# Binder variants against bacterial ATP synthase subunit delta

The target is bacterial ATP synthase subunit delta: MTGSKVAKRYAKALFSIGQEDRKVEEYAKALTAFTELYRKNPDFAGAISTRIFAMEDRKRVLNAVLDKSGLSGPVRNFLSLLLDKDRISAVEGITRYYGRLVDEASNIARAEVFVPRPLKTDALSRLEKSLGQMISKQVKLEVREDPSLIGGIMVKVGDLVLDGSMKAQLRGLRESL

The starting binder is: SSALVKKLKRMRKKIVKLMRSGDPKDRKIGRKIFKKAKKIIAKNPDNEEIVEIGNQLIIKFGL

Predicted structure:
Amino acid sequence: MTGSKVAKRYAKALFSIGQEDRKVEEYAKALTAFTELYRKNPDFAGAISTRIFAMEDRKRVLNAVLDKSGLSGPVRNFLSLLLDKDRISAVEGITRYYGRLVDEASNIARAEVFVPRPLKTDALSRLEKSLGQMISKQVKLEVREDPSLIGGIMVKVGDLVLDGSMKAQLRGLRESL
Amino acid sequence: SSALVKKLKRMRKKIVKLMRSGDPKDRKIGRKIFKKAKKIIAKNPDNEEIVEIGNQLIIKFGL
Repeated sequence: MTGSKVAKRYAKALFSIGQEDRKVEEYAKALTAFTELYRKNPDFAGAISTRIFAMEDRKRVLNAVLDKSGLSGPVRNFLSLLLDKDRISAVEGITRYYGRLVDEASNIARAEVFVPRPLKTDALSRLEKSLGQMISKQVKLEVREDPSLIGGIMVKVGDLVLDGSMKAQLRGLRESL
Repeated sequence: SSALVKKLKRMRKKIVKLMRSGDPKDRKIGRKIFKKAKKIIAKNPDNEEIVEIGNQLIIKFGL
């Protein structure tokens, strides 16, 4: 969590600008796209994050990639700022925290659903609705198959873990909201 | 410190208004005010609020 303070600071700065511009989601998409490129290309990531190269050379590499990607405006300026401050290696954490800020502003909670086998679309929709009513938020499910699950499904929303084999408990929690 | 943060917030507001203007003279004035703000920010590297105001201006306008 030590790096999370740095990630929070930069993510909040970009988020504030996104709110002013009414482009919070657009900036999220651009930031996520860059972070995927960074994560999937270790040679690129190393070229801009290591202090072995002069800052000017690192900036040239970054700008070439950003030009090729067609990225401009505040997200481009943000990435350039991260490089200037030697914080570009934190971009994955920054992107994650920015996404949390977007979800909070949209009243969205992401839930991981671990299942022993695929659920029907109808079952997923009903679970999404039930969880949404339980926590008073819009829920987006991320389904993961885990064949080792023996007692049914498991749902994880933040720190809350619900065991699907306990259907009565899940139903009772929903009704108590 | 608190007084300095308030001063920088007022400067930020003024810079934003001037940089959004269609008049090049206003944008030139805005850049001059930002240059003054950068001196204050540079003297206060450990004040998180001051640094954040600076970062926001860089992000927004590429200054």

All structures and binding outcomes here are computed predictions rather than measurements.

## Trial 1: Ile58 to Thr

What happens to binding when the binder carries Ile58 to Thr?

Result: Predicted binding stays level. The smaller, more polar threonine still touches the target's Leu81, as isoleucine does. Elsewhere, binder Arg12 loses its salt bridge to target Glu20 at no evident cost. The starting design remains the incumbent, the best so far and the basis for the next trial.

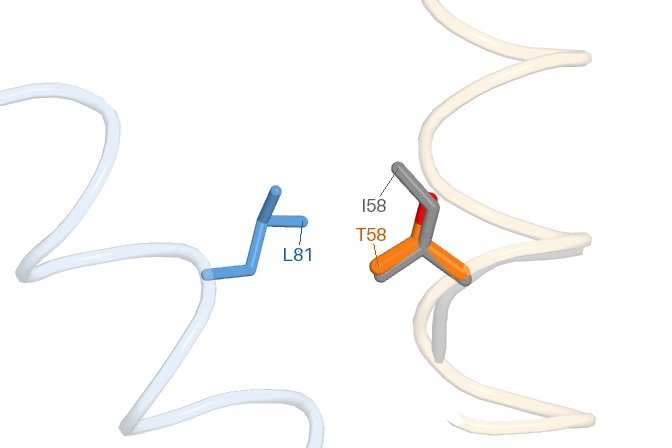
Ile58 to Thr beside target Leu81, with the old side chain gray, the new one orange and target residues blue. Each close-up shows one of several predicted models, with close polar atoms joined by dashes; the discussion ignores those that don't recur across predictions.

## Trial 2: Ile59 to Thr and Lys60 to Ile

How would you sum up the effect of Ile59 to Thr with Lys60 to Ile, both in the binder's third helix?

Result: Unaltered binding is predicted. Thr59 keeps the backbone hydrogen bond to target Asn77 and contact with Ile17, Pro74 and Phe78, but loses Ala13 and Leu81. Ile60 still meets target Ile17, without lysine's salt bridges to Glu20 and Asp21. One change might offset the other, but neither is tested alone or carried forward.

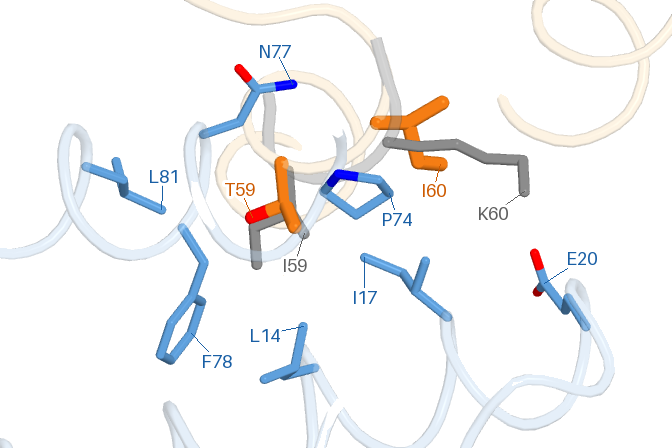
Ile59 to Thr and Lys60 to Ile among target residues including Ile17, Glu20, Phe78 and Leu81.

## Trial 3: Asn55 to Ile

Asn55 to Ile in the binder's third helix: keep or toss?

Result: Toss; predicted binding worsens. Asn55 rests against the target's Leu81, seemingly a good neighbour for a hydrophobic residue. Yet the isoleucine variant has no reliably modelled bound position, so contacts cannot explain the loss.

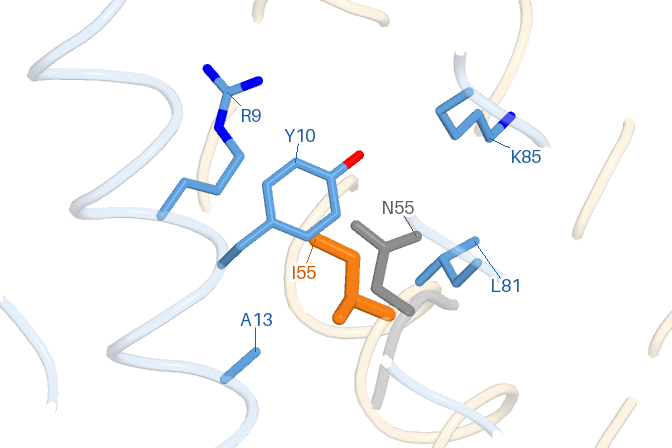
Asn55 to Ile with target Arg9, Tyr10, Ala13, Leu81 and Lys85.

## Trial 4: Ile58 to Phe

Does changing the binder's Ile58 to Phe leave binding intact?

Result: Yes, and predicted binding improves. From the third helix, isoleucine reaches only the target's Leu81, while phenylalanine also lies against Asn77 and Ser80. The broad ring probably helps by covering more of that target helix, although binder Ile59 loses touch with target Ala13. The Phe58 variant becomes the incumbent.

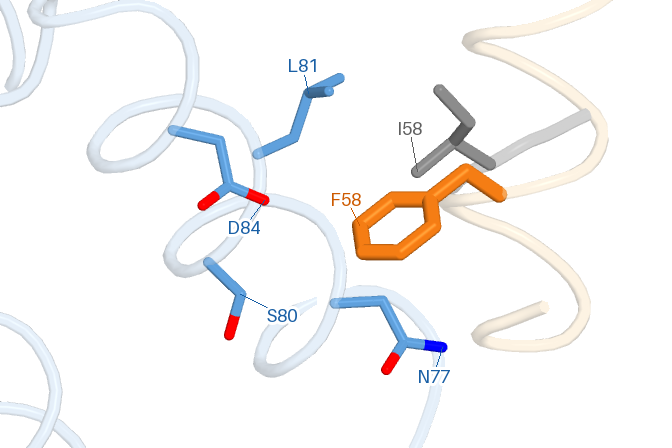
Ile58 to Phe with target Asn77, Ser80, Leu81 and Asp84.

## Trial 5: Gly62 to Leu

What happens when the binder carries Gly62 to Leu?

Result: Predicted binding deteriorates sharply. Gly62, in the loop after the third helix, only grazes the target's Asn77, and the leucine variant yields no trustworthy complex. There may be too little room for a side chain, or the loop may need backbone angles that favor glycine. Gly62 stays.

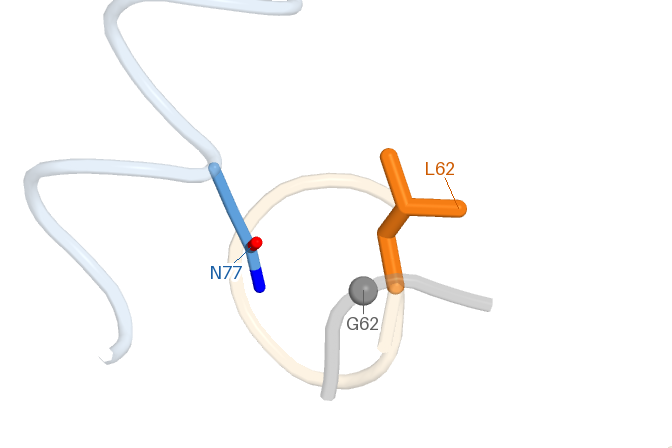
Gly62 to Leu beside target Asn77.

## Trial 6: Phe61 to Ser

What is the consequence of Phe61 to Ser, late in the binder's third helix?

Result: Binding is expected to be unaltered. Either residue merely brushes the target's Asn77, suggesting that this ring adds little to the interface. Salt bridges from binder Arg12 to target Glu20 and binder Lys60 to target Asp21 also disappear. The incumbent stands.

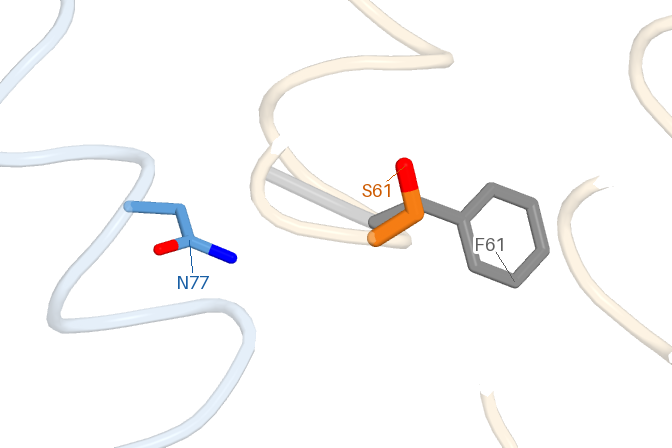
Phe61 to Ser beside target Asn77.

## Trial 7: Arg12 to Lys and Phe58 to Ile

Arg12 to Lys in the binder's first helix, together with Phe58 to Ile: keep or toss?

Result: Either; predicted binding is about the same. Lys12 lacks arginine's salt bridge to target Glu20, and Ile58 keeps target Leu81 but gives up Asn77 and Ser80. Binder Arg20 loses a bridge to target Asp21, while binder Glu48 gains one to target Arg9. That gain might cushion the loss of the ring, but the paired changes leave this uncertain. The incumbent retains Arg12 and Phe58.

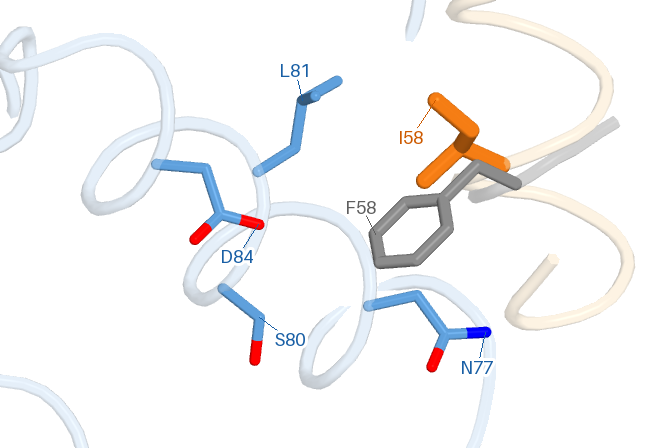
Phe58 to Ile with target Asn77, Ser80, Leu81 and Asp84.

## Trial 8: Lys60 to Gln

Does changing the binder's Lys60 to Gln leave binding intact?

Result: Yes, it is essentially untouched in the prediction. Salt bridges to the target's Glu20 and Asp21 give way to a hydrogen bond with Glu20 and contact with Ile17. A positive charge therefore seems dispensable here, but without a gain the incumbent keeps Lys60.

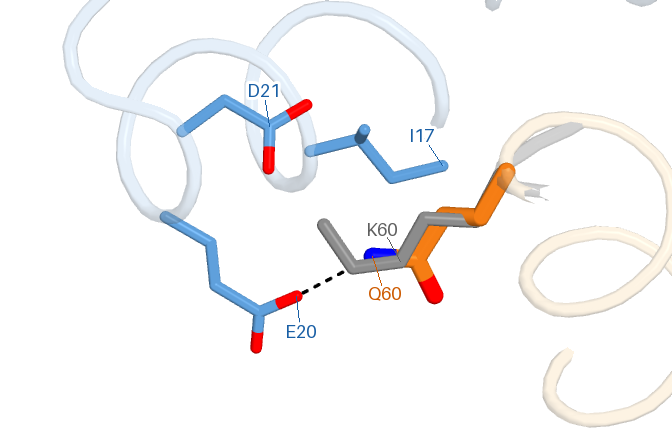
Lys60 to Gln with target Ile17, Glu20 and Asp21.

## Trial 9: Arg12 to Val

What happens to binding when the binder carries Arg12 to Val?

Result: Predicted binding stays level. The short, nonpolar valine loses the salt bridge to target Glu20 and finds no lasting contact in its place. Binder Lys60 also loses its bridge to target Asp21. This design apparently manages without those pairings, and the incumbent is unchanged.

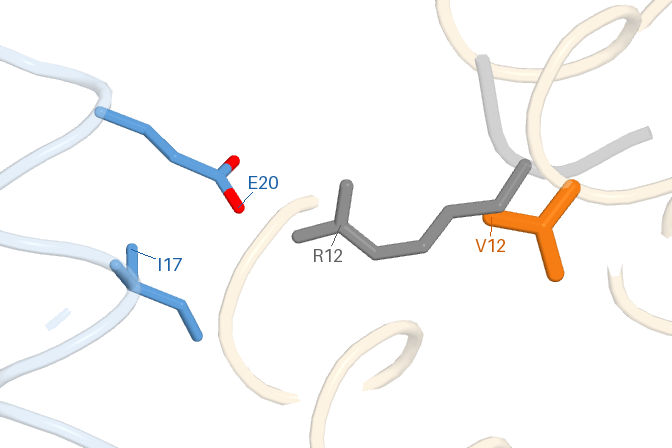
Arg12 to Val with target Ile17 and Glu20.

## Trial 10: Glu52 to Phe

How would you sum up the effect of Glu52 to Phe in the binder's third helix?

Result: Enhanced binding is predicted. Glutamate pairs with the target's Arg9, whereas phenylalanine settles against its Lys12 and Ala13, where lysine's hydrocarbon stem and alanine's methyl group plausibly suit a ring. Binder Glu48 takes over the bridge to Arg9, and binder Gln56 and Ile59 gain a hydrogen bond to target Ser16 and contact with Ala13, respectively. Phe52 joins Phe58 in the incumbent.

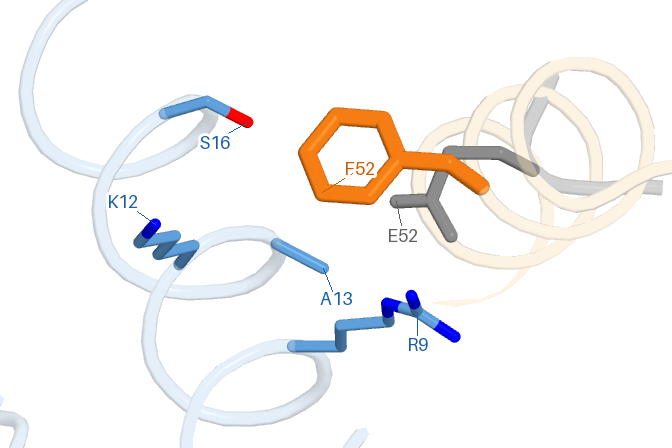
Glu52 to Phe with target Arg9, Lys12, Ala13 and Ser16.

## Trial 11: Arg12 to Glu

Arg12 to Glu in the binder: keep or toss?

Result: Toss; predicted binding worsens. Glu12 makes no stable target contact and may be repelled by target Glu20, arginine's former partner. Packing also thins elsewhere: binder Phe52 loses target Lys12, and binder Ile59 loses target Ala13 and Leu14.

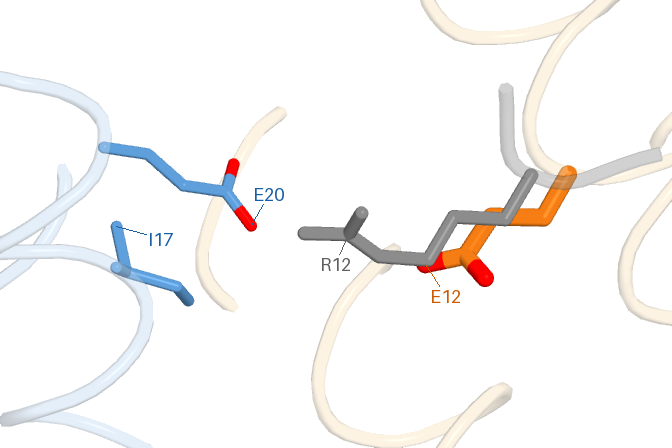
Arg12 to Glu with target Ile17 and Glu20.

## Trial 12: Arg12 to Asn

Does changing the binder's Arg12 to Asn leave binding intact?

Result: No, it is predicted to impair binding. Asparagine offers no lasting contact to replace the bridge to target Glu20. Binder Phe52 loses target Lys12, binder Ile59 loses target Ala13, and binder Gln56 shifts its hydrogen bond from target Ser16 to the backbone of Ala13.

Asparagine is neutral, so repulsion cannot explain both setbacks, and valine's earlier tolerance argues against blaming the missing bridge alone. Perhaps arginine steadies the arrangement adopted once Phe52 is present. Arg12 stays.

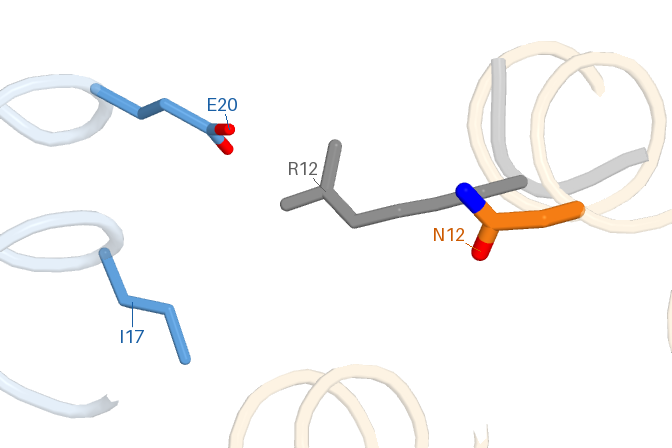
Arg12 to Asn with target Ile17 and Glu20.

## Trial 13: Ile59 to Lys

What happens when the binder carries Ile59 to Lys?

Result: Predicted binding deteriorates severely. Ile59 nestles among the target's Ala13, Leu14, Ile17, Pro74, Phe78 and Leu81, with a backbone hydrogen bond to Asn77. The lysine variant cannot be placed with confidence, probably because burying a charge in this nonpolar pocket is costly. The incumbent stands.

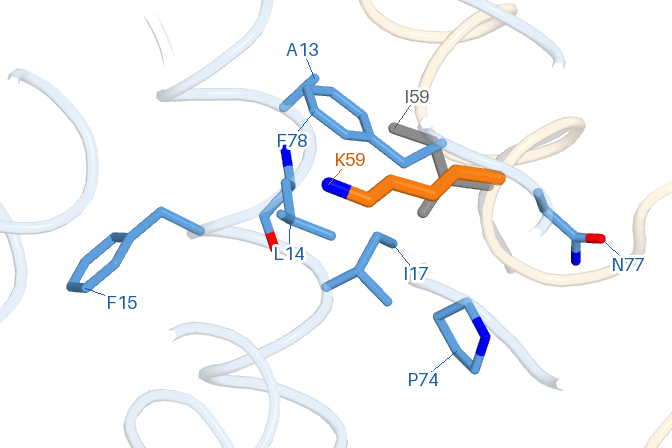
Ile59 to Lys, overlaid on the earlier design's pose, with target residues including Ala13, Leu14, Ile17 and Phe78.

## Trial 14: Ile59 to Pro

What is the consequence of changing the binder's Ile59 to Pro?

Result: Greatly reduced binding is predicted, again without a dependable bound structure. Proline lacks the amide hydrogen that a helix uses, and its compact ring is unlikely to fill the pocket as isoleucine does. Both backbone and packing may suffer, and Ile59 stays.

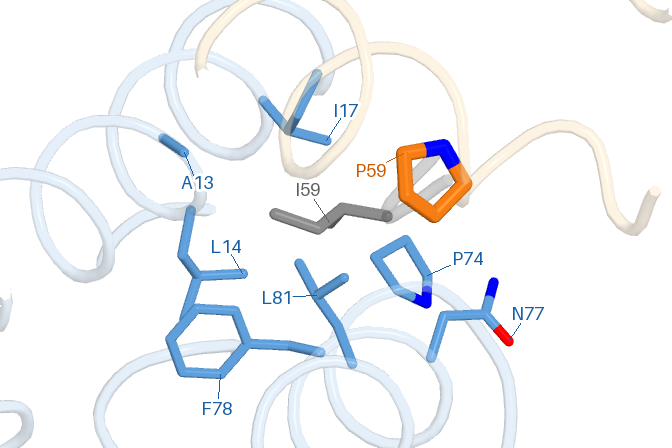
Ile59 to Pro, overlaid on the earlier design's pose, with target residues including Ile17, Asn77, Phe78 and Leu81.

## Trial 15: Lys60 to Tyr

Lys60 to Tyr in the binder: keep or toss?

Result: Keep; predicted binding improves. In the incumbent, lysine touches the target's Ile17 and pairs with its Asp21. Tyrosine retains Ile17 and trades the salt bridge for a hydrogen bond to target Glu20. Glutamine makes similar contacts in an earlier design without a gain, so the ring's larger nonpolar surface may be what counts. Tyr60 is carried forward.

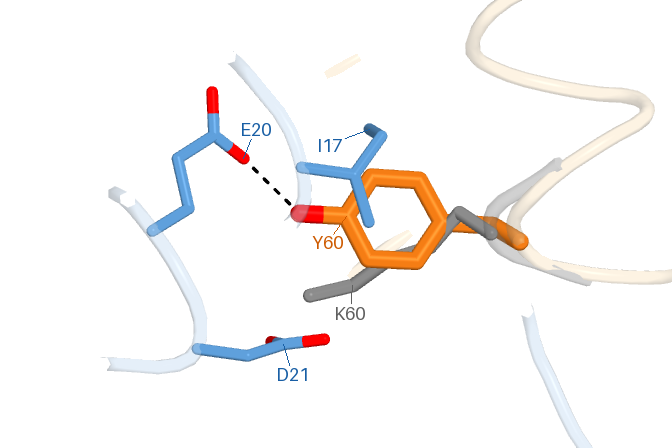
Lys60 to Tyr with target Ile17, Glu20 and Asp21.

## Trial 16: Arg20 to Ala

Does Arg20 to Ala, in the binder's first helix, leave binding intact?

Result: No, predicted binding is impaired. Arginine forms a salt bridge with the target's Asp21, while alanine makes no sustained contact. With binder position 60 no longer pairing with that aspartate, Arg20 may be especially useful, and it stays.

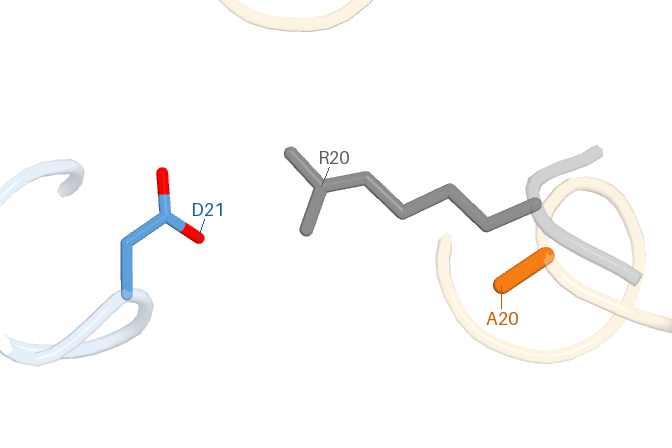
Arg20 to Ala beside target Asp21.

## Trial 17: Tyr60 to Leu and Leu63 to Asn

What happens when the binder carries both Tyr60 to Leu and Leu63 to Asn?

Result: Predicted binding improves. Leu60 remains against the target's Ile17 but gives up the hydrogen bond to its Glu20. Position 63, in the binder's terminal loop, has no persistent target contact before or after. Leucine may fit Ile17 well, and asparagine may suit a tail in water, but neither change can be credited alone. Both enter the incumbent.

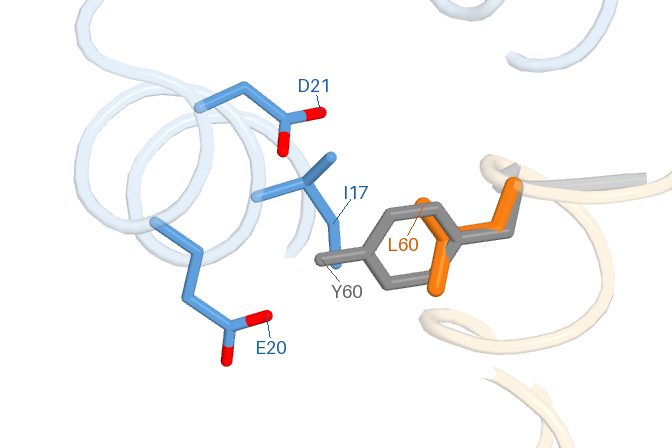
Tyr60 to Leu with target Ile17, Glu20 and Asp21.

## What the target wants from a binder

The best design overall combines Glu52 to Phe, Ile58 to Phe, Lys60 to Leu and Leu63 to Asn, and is predicted to bind far better than the start.

Its sequence is: SSALVKKLKRMRKKIVKLMRSGDPKDRKIGRKIFKKAKKIIAKNPDNEEIVFIGNQLFILFGN

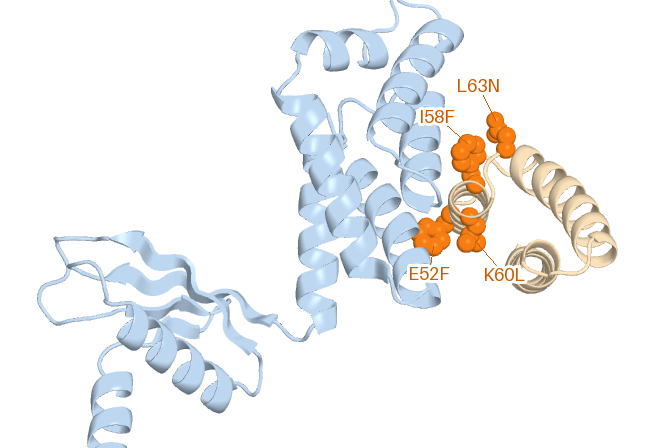
The final complex, with the target pale blue, the binder pale orange and side chains that differ from the start as orange spheres.

The predictions favor a largely hydrophobic face on the binder's third helix, centred on Ile59 in the target's nonpolar pocket. Around it, they favor phenylalanine at 52 against target Lys12 and Ala13, and at 58 against target Asn77, Ser80 and Leu81. At 60, beside target Ile17, tyrosine fares better than lysine, and leucine better still when accompanied by Asn63.

Polar contacts border this face. Binder Arg12, Arg20 and Glu48 pair with target Glu20, Asp21 and Arg9, respectively, and binder Gln56 hydrogen bonds to target Ser16. The predictions favor keeping both arginines, although the value of Arg12 seems to depend on its replacement or the surrounding design.

In the binder, they disfavor glutamate or asparagine at 12, alanine at 20 and isoleucine at 55, and most strongly lysine or proline at 59 and leucine in place of Gly62.